# Side-chain changes in a minibinder against an anaerobic benzoate catabolism regulator

The target is taken from the anaerobic benzoate catabolism transcriptional regulator of *Phaeobacter italicus*: MPHEIDIYVGTMIRQTRRLRGMSQKQLANEIGIKFQQVQKYEAGANRVSASRLWQIANVLEMPLVELFPAANGPETGPTELSPAETRLLLAYRGCDSAGQNAINRVVEGVNALLPALAE

The starting design is an 86-residue helical minibinder: SMTLPEKLLEATVLLAEMLFARRNPGDKRAAREALASKDRFLQLVREIDEILKGKSPPEAREWRRHLMSARSEFLEAYEAVKKAAQ

Structure prediction before any mutation:
């Protein structure tokens, strides 16, 4: 079974790749491997060498250290964004301030609604 | 089949994607997908509104106002995206 840290690293790769709008094939092409290897990395099924992690971090424009949990070890695994959350974040980042304000107003309305529904 | 929170999230995502398409008219795929989402968005709004009608008036009135505001934002952006795509 995959080691807990390898699963964490894979989840961070997947999440960050999605936030950059990259497919698994695009990431694979950037680092010179087959996309099936990226799939296995993201699932935690294959261990990722340090040199490969360095390449991935550079392509994803993130600090290498952010692929790993805090030095005390993971209290919990990273929270992977759902497809809907990813779509929302990408749309939000792509809007100007007027569009972001409109989305914020809707989210504020939803946030007011959901606690009342839990009564 | 979808829970109310799931309906609310999906409706919010569709709104955000429509607003994105309005701001990014050069992204033809985003425009096409956003325009195609109109019927689904409006159906989700109807389903959410039906659920909210089953609540007491104080809980429902403020929440339905936010829902109608979101619907208005979506439809306004929809028309702008459609016009830009012609």

The target site runs from A84 to L117 and is helical apart from the loop residues C95 and D96. It combines aliphatic side chains, including L88, I103, V106, V110, L113 and L114, with small alanines and glycines, while R87, D96 and R105 supply its charges.

All structures and outcomes described here are computed predictions, untested by experiment. Each candidate makes one change to the working design, the best sequence up to that point, and is compared with it.

## 1. E73R

With E73R, in the binder's third helix, computed binding goes down. The change reverses a charge, but neither sequence is placed reliably on the target, so no contact explains the loss. Glutamate is retained.

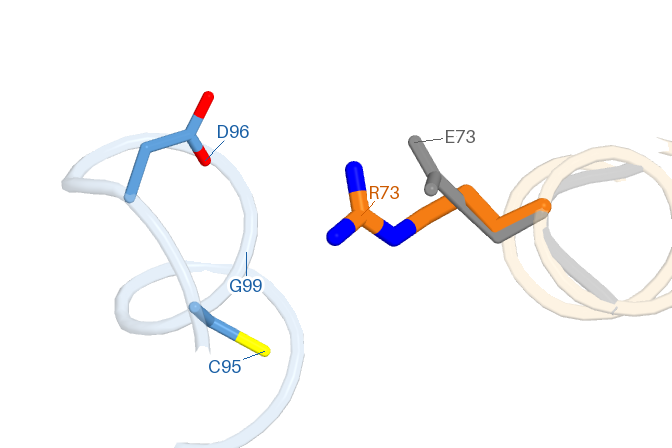
E73R near target C95, D96 and G99, with the old binder laid onto the new pose; the old side chain is gray, the new one orange and the target's residues blue. Dashes in these pictures mark polar contacts in a single prediction; the description keeps to bonds found in a majority of the models.

## 2. V13D

V13D, in the binder's first helix, is inferior by the score. A carboxylate replaces a small hydrophobic group, and aspartate is generally a poor helix former. Either could matter, although the binding mode is uncertain both before and after.

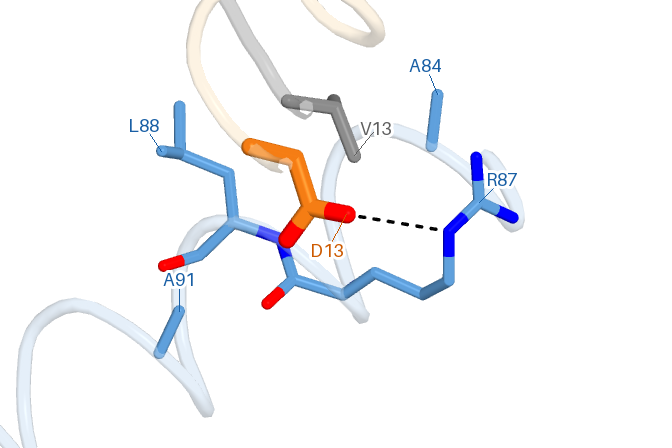
V13D beside target A84, R87, L88 and A91.

## 3. V13K

V13K puts a positive charge at the same position and is expected to give a weaker binder. Again there is no dependable pose to interpret. Since both signs of charge lose to valine, the position may prefer a nonpolar residue. The starting sequence remains the working design.

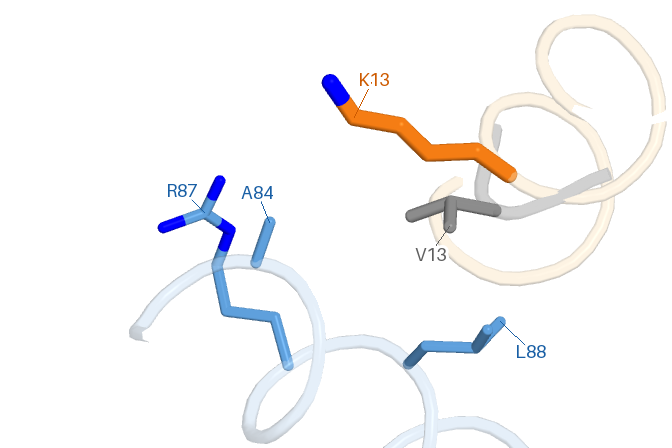
V13K with target A84, R87 and L88.

## 4. H66I

When H66I is made in the third helix, the modelled interface improves greatly. The binder, previously without a well-defined placement, now has one, with I66 lightly grazing target R105, V106 and G109.

Such slight contact hardly accounts for so large a gain. One possibility is that a hydrophobic side chain lets the helix settle against this largely nonpolar stretch more readily than a polar imidazole does. H66I is carried forward.

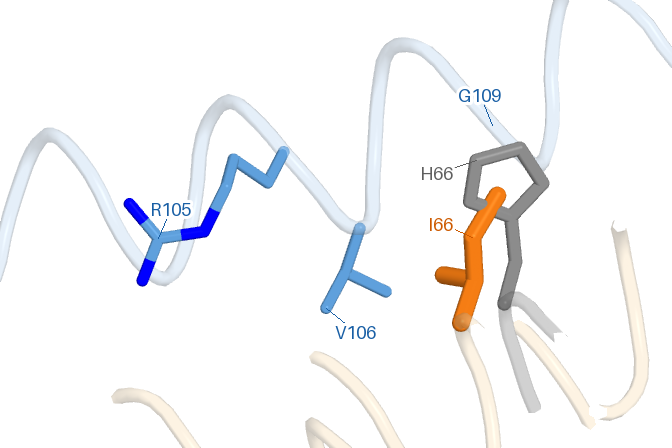
H66I alongside target R105, V106 and G109.

## 5. F20I

F20I, late in the first helix, sends computed binding sharply down. In the working design, F20 lies against target A91 and G94, whose small size leaves room for a broad ring. Isoleucine is also hydrophobic, but it is shorter and branched and may be unable to cover that surface. The candidate has no reliable pose and is set aside.

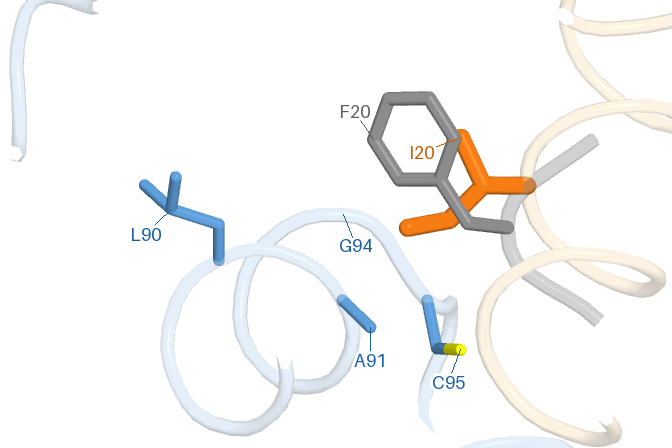
F20I with target L90, A91, G94 and C95.

## 6. V13E

The modelled interface deteriorates severely with V13E. The working design's valine rests on target A84 and R87, whereas the glutamate variant cannot be placed with confidence. A nearby arginine might seem to invite an acid, but arginine also offers a hydrocarbon stem for packing, and the cost of partly burying a carboxylate may outweigh any attraction.

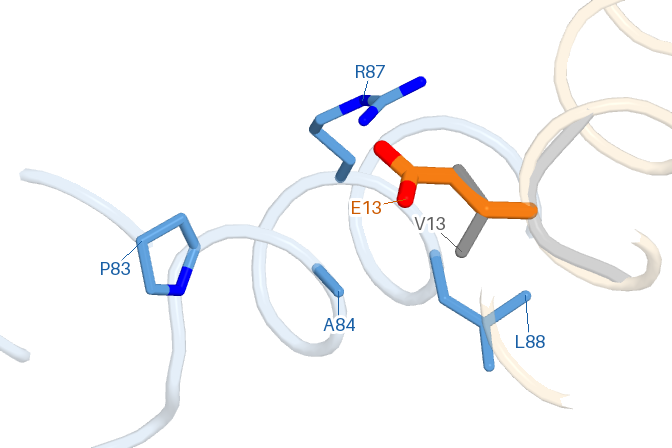
V13E, with the variant laid onto the earlier design's pose, near target P83, A84, R87 and L88.

## 7. V13Q

V13Q, which introduces a neutral amide, is far inferior by the score. Valine's packing against target A84 and R87 again gives way to an uncertain pose, so charge alone cannot explain the pattern. Aspartate, lysine, glutamate and glutamine all lose here, suggesting a need for a compact, nonpolar side chain. Valine stays.

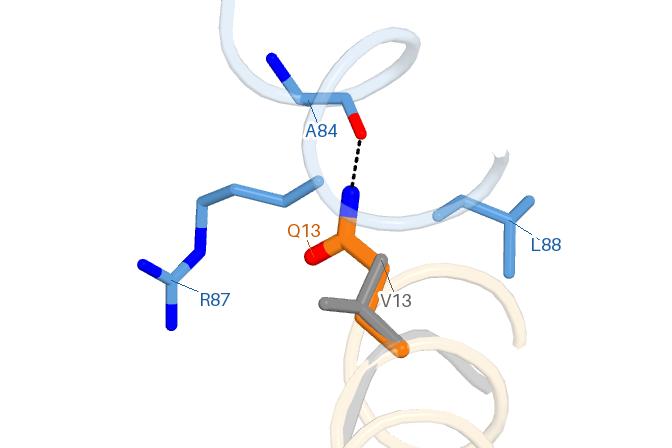
V13Q next to target A84, R87 and L88.

## 8. A16M

The candidate carrying A16M, in the first helix, is expected to be a much weaker binder. The methyl group of A16 meets target I103, and with methionine the complex is no longer well defined. The two helices probably approach too closely to admit a long side chain, even a flexible one.

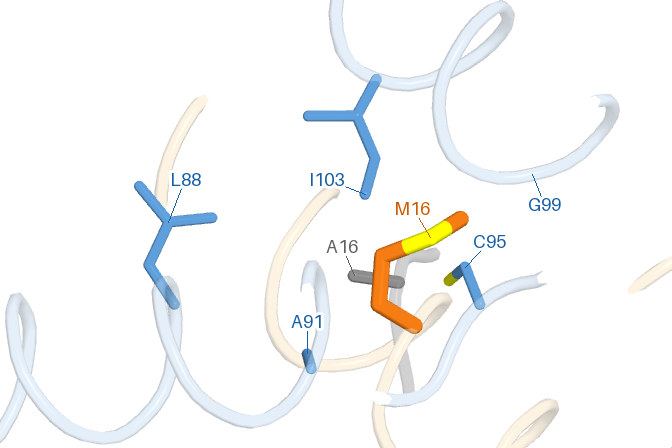
A16M among target L88, A91, C95, G99 and I103.

## 9. A16I

With A16I, computed binding falls steeply. Isoleucine might appear a natural partner for target I103, which alanine already touches, yet no trustworthy pose remains. Both a linear and a branched hydrophobic replacement do badly, which points to a limit on volume. The working design keeps alanine.

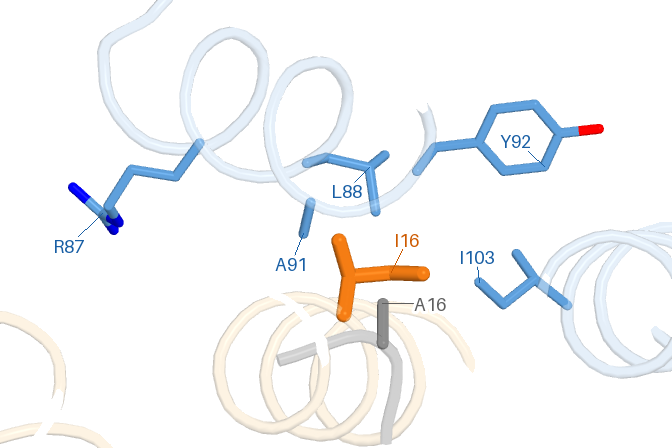
A16I among target R87, L88, A91, Y92 and I103.

## 10. P5L

P5L, near the start of the first helix, makes the modelled interface deteriorate markedly. P5 sits against target L114, while the leucine variant has no settled position on the target. Proline is often well accommodated in a helix's first turn, and its rigid ring may both shape that turn and provide a compact contact. It is retained.

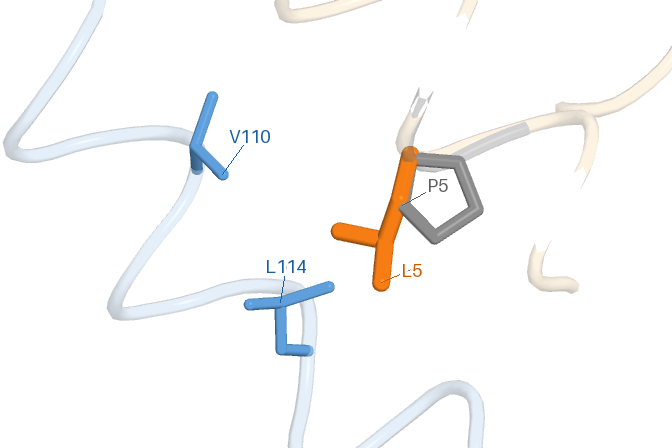
P5L beside target V110 and L114.

## 11. R23S

Computed binding goes up with R23S, at the end of the first helix. Arginine leans against target D96 without forming a salt bridge. Serine instead contacts C95 and hydrogen-bonds to both the backbone and the side chain of D96. Elsewhere, binder T12 gains contact with target L88.

A short hydroxyl-bearing residue seems to fit this target loop better than a long cation, despite the loop's negative charge. R23S joins H66I in the working design.

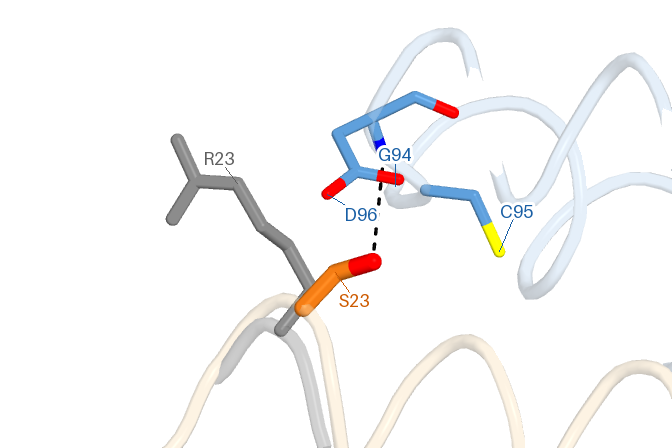
R23S with target G94, C95 and D96.

## 12. F20Y

F20Y leaves computed binding essentially unchanged. Tyrosine covers target A91 and G94 as phenylalanine does, although binder T12 loses its contact with target L88. Set beside the isoleucine result, this suggests that the flat aromatic ring is what matters and that the hydroxyl adds little. Phenylalanine is kept.

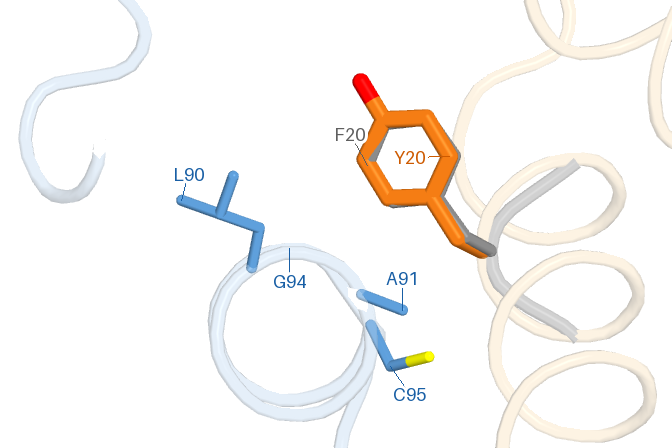
F20Y near target L90, A91, G94 and C95.

## 13. L52N

L52N, in the second helix, is level with the working design by the score. Leucine touches target L117, whereas asparagine has no persistent partner. Binder K55 also loses target L117, and E73 loses A102, but binder V13, S23 and I66 gain packing against L88, D96 and L113, respectively. These shifts may offset one another, and the change is not adopted.

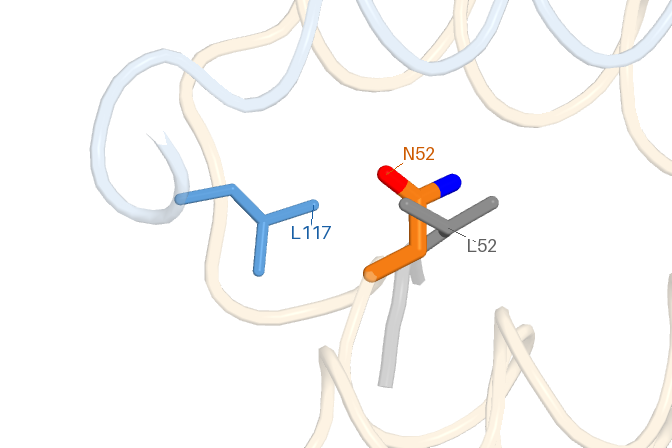
L52N beside target L117.

## 14. E17D

E17D shortens an acidic side chain in the first helix, and the modelled interface deteriorates. Either acid forms a salt bridge with target R87, but with aspartate the additional bridge from binder E10 to R87 disappears. Glutamate's longer reach may hold the arginine in a more favorable position, so E17 stays.

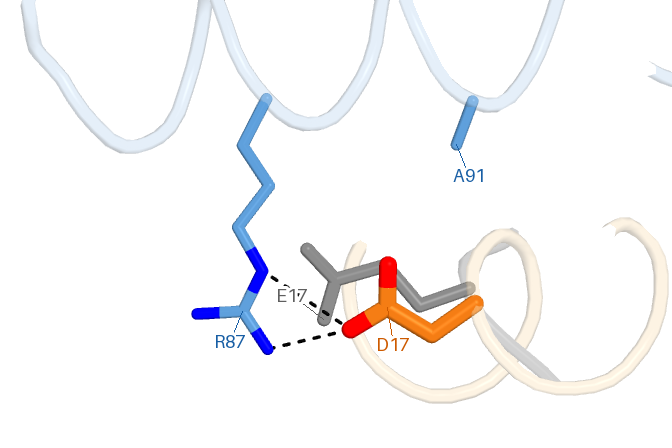
E17D with target R87 and A91.

## 15. E10W

With E10W, also in the first helix, the candidate is expected to bind about as well as the working design. Glutamate's salt bridge to target R87 is exchanged for tryptophan packing against A84 and R87. The new contact may compensate, or the bridge may contribute little, in which case its loss would not fully explain E17D. E10 is retained.

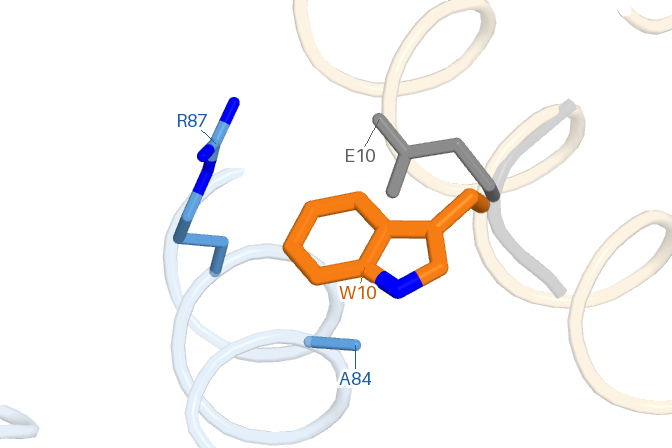
E10W alongside target A84 and R87.

## 16. W63F

W63F, in the third helix, is superior by the score. Tryptophan contacts target V110 and L113; phenylalanine keeps both and adds G109. Binder P57 now meets target A116 and L117, and E59 meets A112, while binder L4 and I66 lose contact with L117 and G109, respectively.

The smaller ring plausibly lets the third helix and its preceding loop sit closer to a surface rich in glycine and alanine. W63F enters the working design.

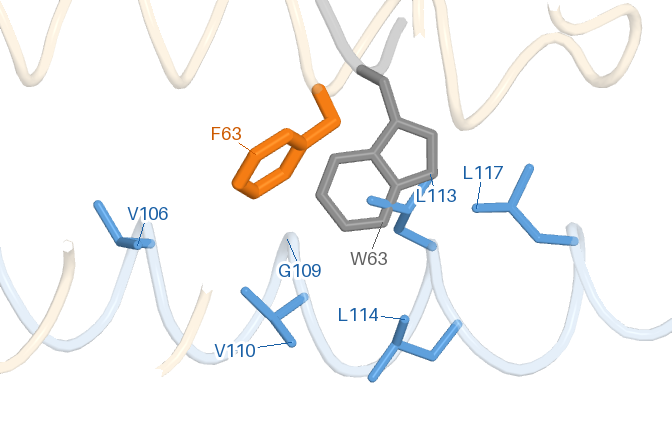
W63F among target V106, G109, V110, L113, L114 and L117.

## 17. E73D

Computed binding holds about steady with E73D. Glutamate forms a salt bridge with target R105, whereas the shorter aspartate only brushes A102. A new bridge between binder R22 and target D96 may make up the difference. The change is not carried forward.

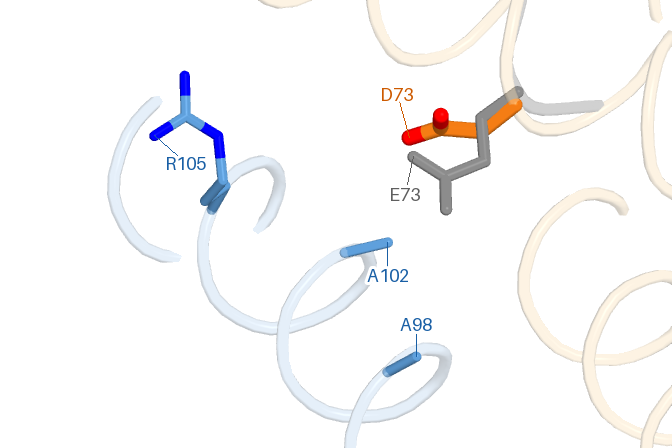
E73D near target A98, A102 and R105.

## The resulting design and what the target favors

The best design overall is H66I + R23S + W63F, which has a confidently modelled interface and is expected to be a far stronger binder than the start.

Its sequence is: SMTLPEKLLEATVLLAEMLFARSNPGDKRAAREALASKDRFLQLVREIDEILKGKSPPEAREFRRILMSARSEFLEAYEAVKKAAQ

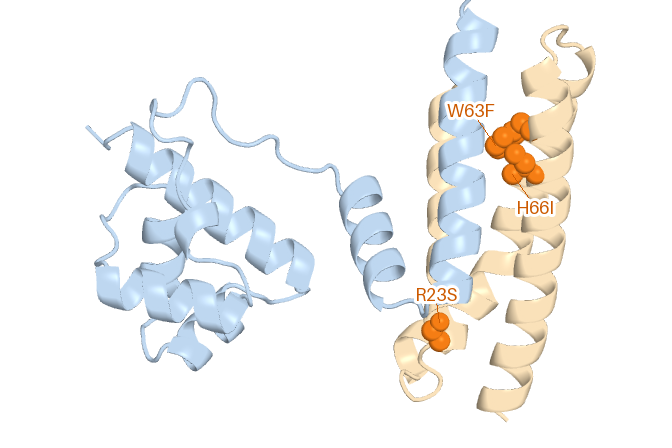
The whole final complex, with the target pale blue, the binder pale orange and the side chains changed by H66I + R23S + W63F as orange spheres.

The predictions favor a closely fitted first helix. It presents proline at position 5 to target L114, a compact nonpolar residue at 13 to A84 and R87, alanine at 16 to I103, and an aromatic ring at 20 to A91 and G94. Binder L8, L9, T12 and L19 extend this packing, although none was varied. The favored polar contacts are glutamate at 17, paired with target R87, and serine at 23, hydrogen-bonded to D96, with the untested binder N24 bonding to the backbone of G94.

On the third helix, the predictions favor isoleucine over histidine at 66, beside target V106, and phenylalanine over tryptophan at 63, against G109, V110 and L113. Binder positions 10, 52 and 73 each tolerate an alternative, although the one tolerated at 73 is still acidic.

The changes predicted to weaken binding, and so to be avoided, are polar or charged residues at 13, added bulk at 16, leucine for proline at 5, loss of the ring at 20, a shorter acid at 17 and, on evidence from uncertain poses, charge reversal at 73.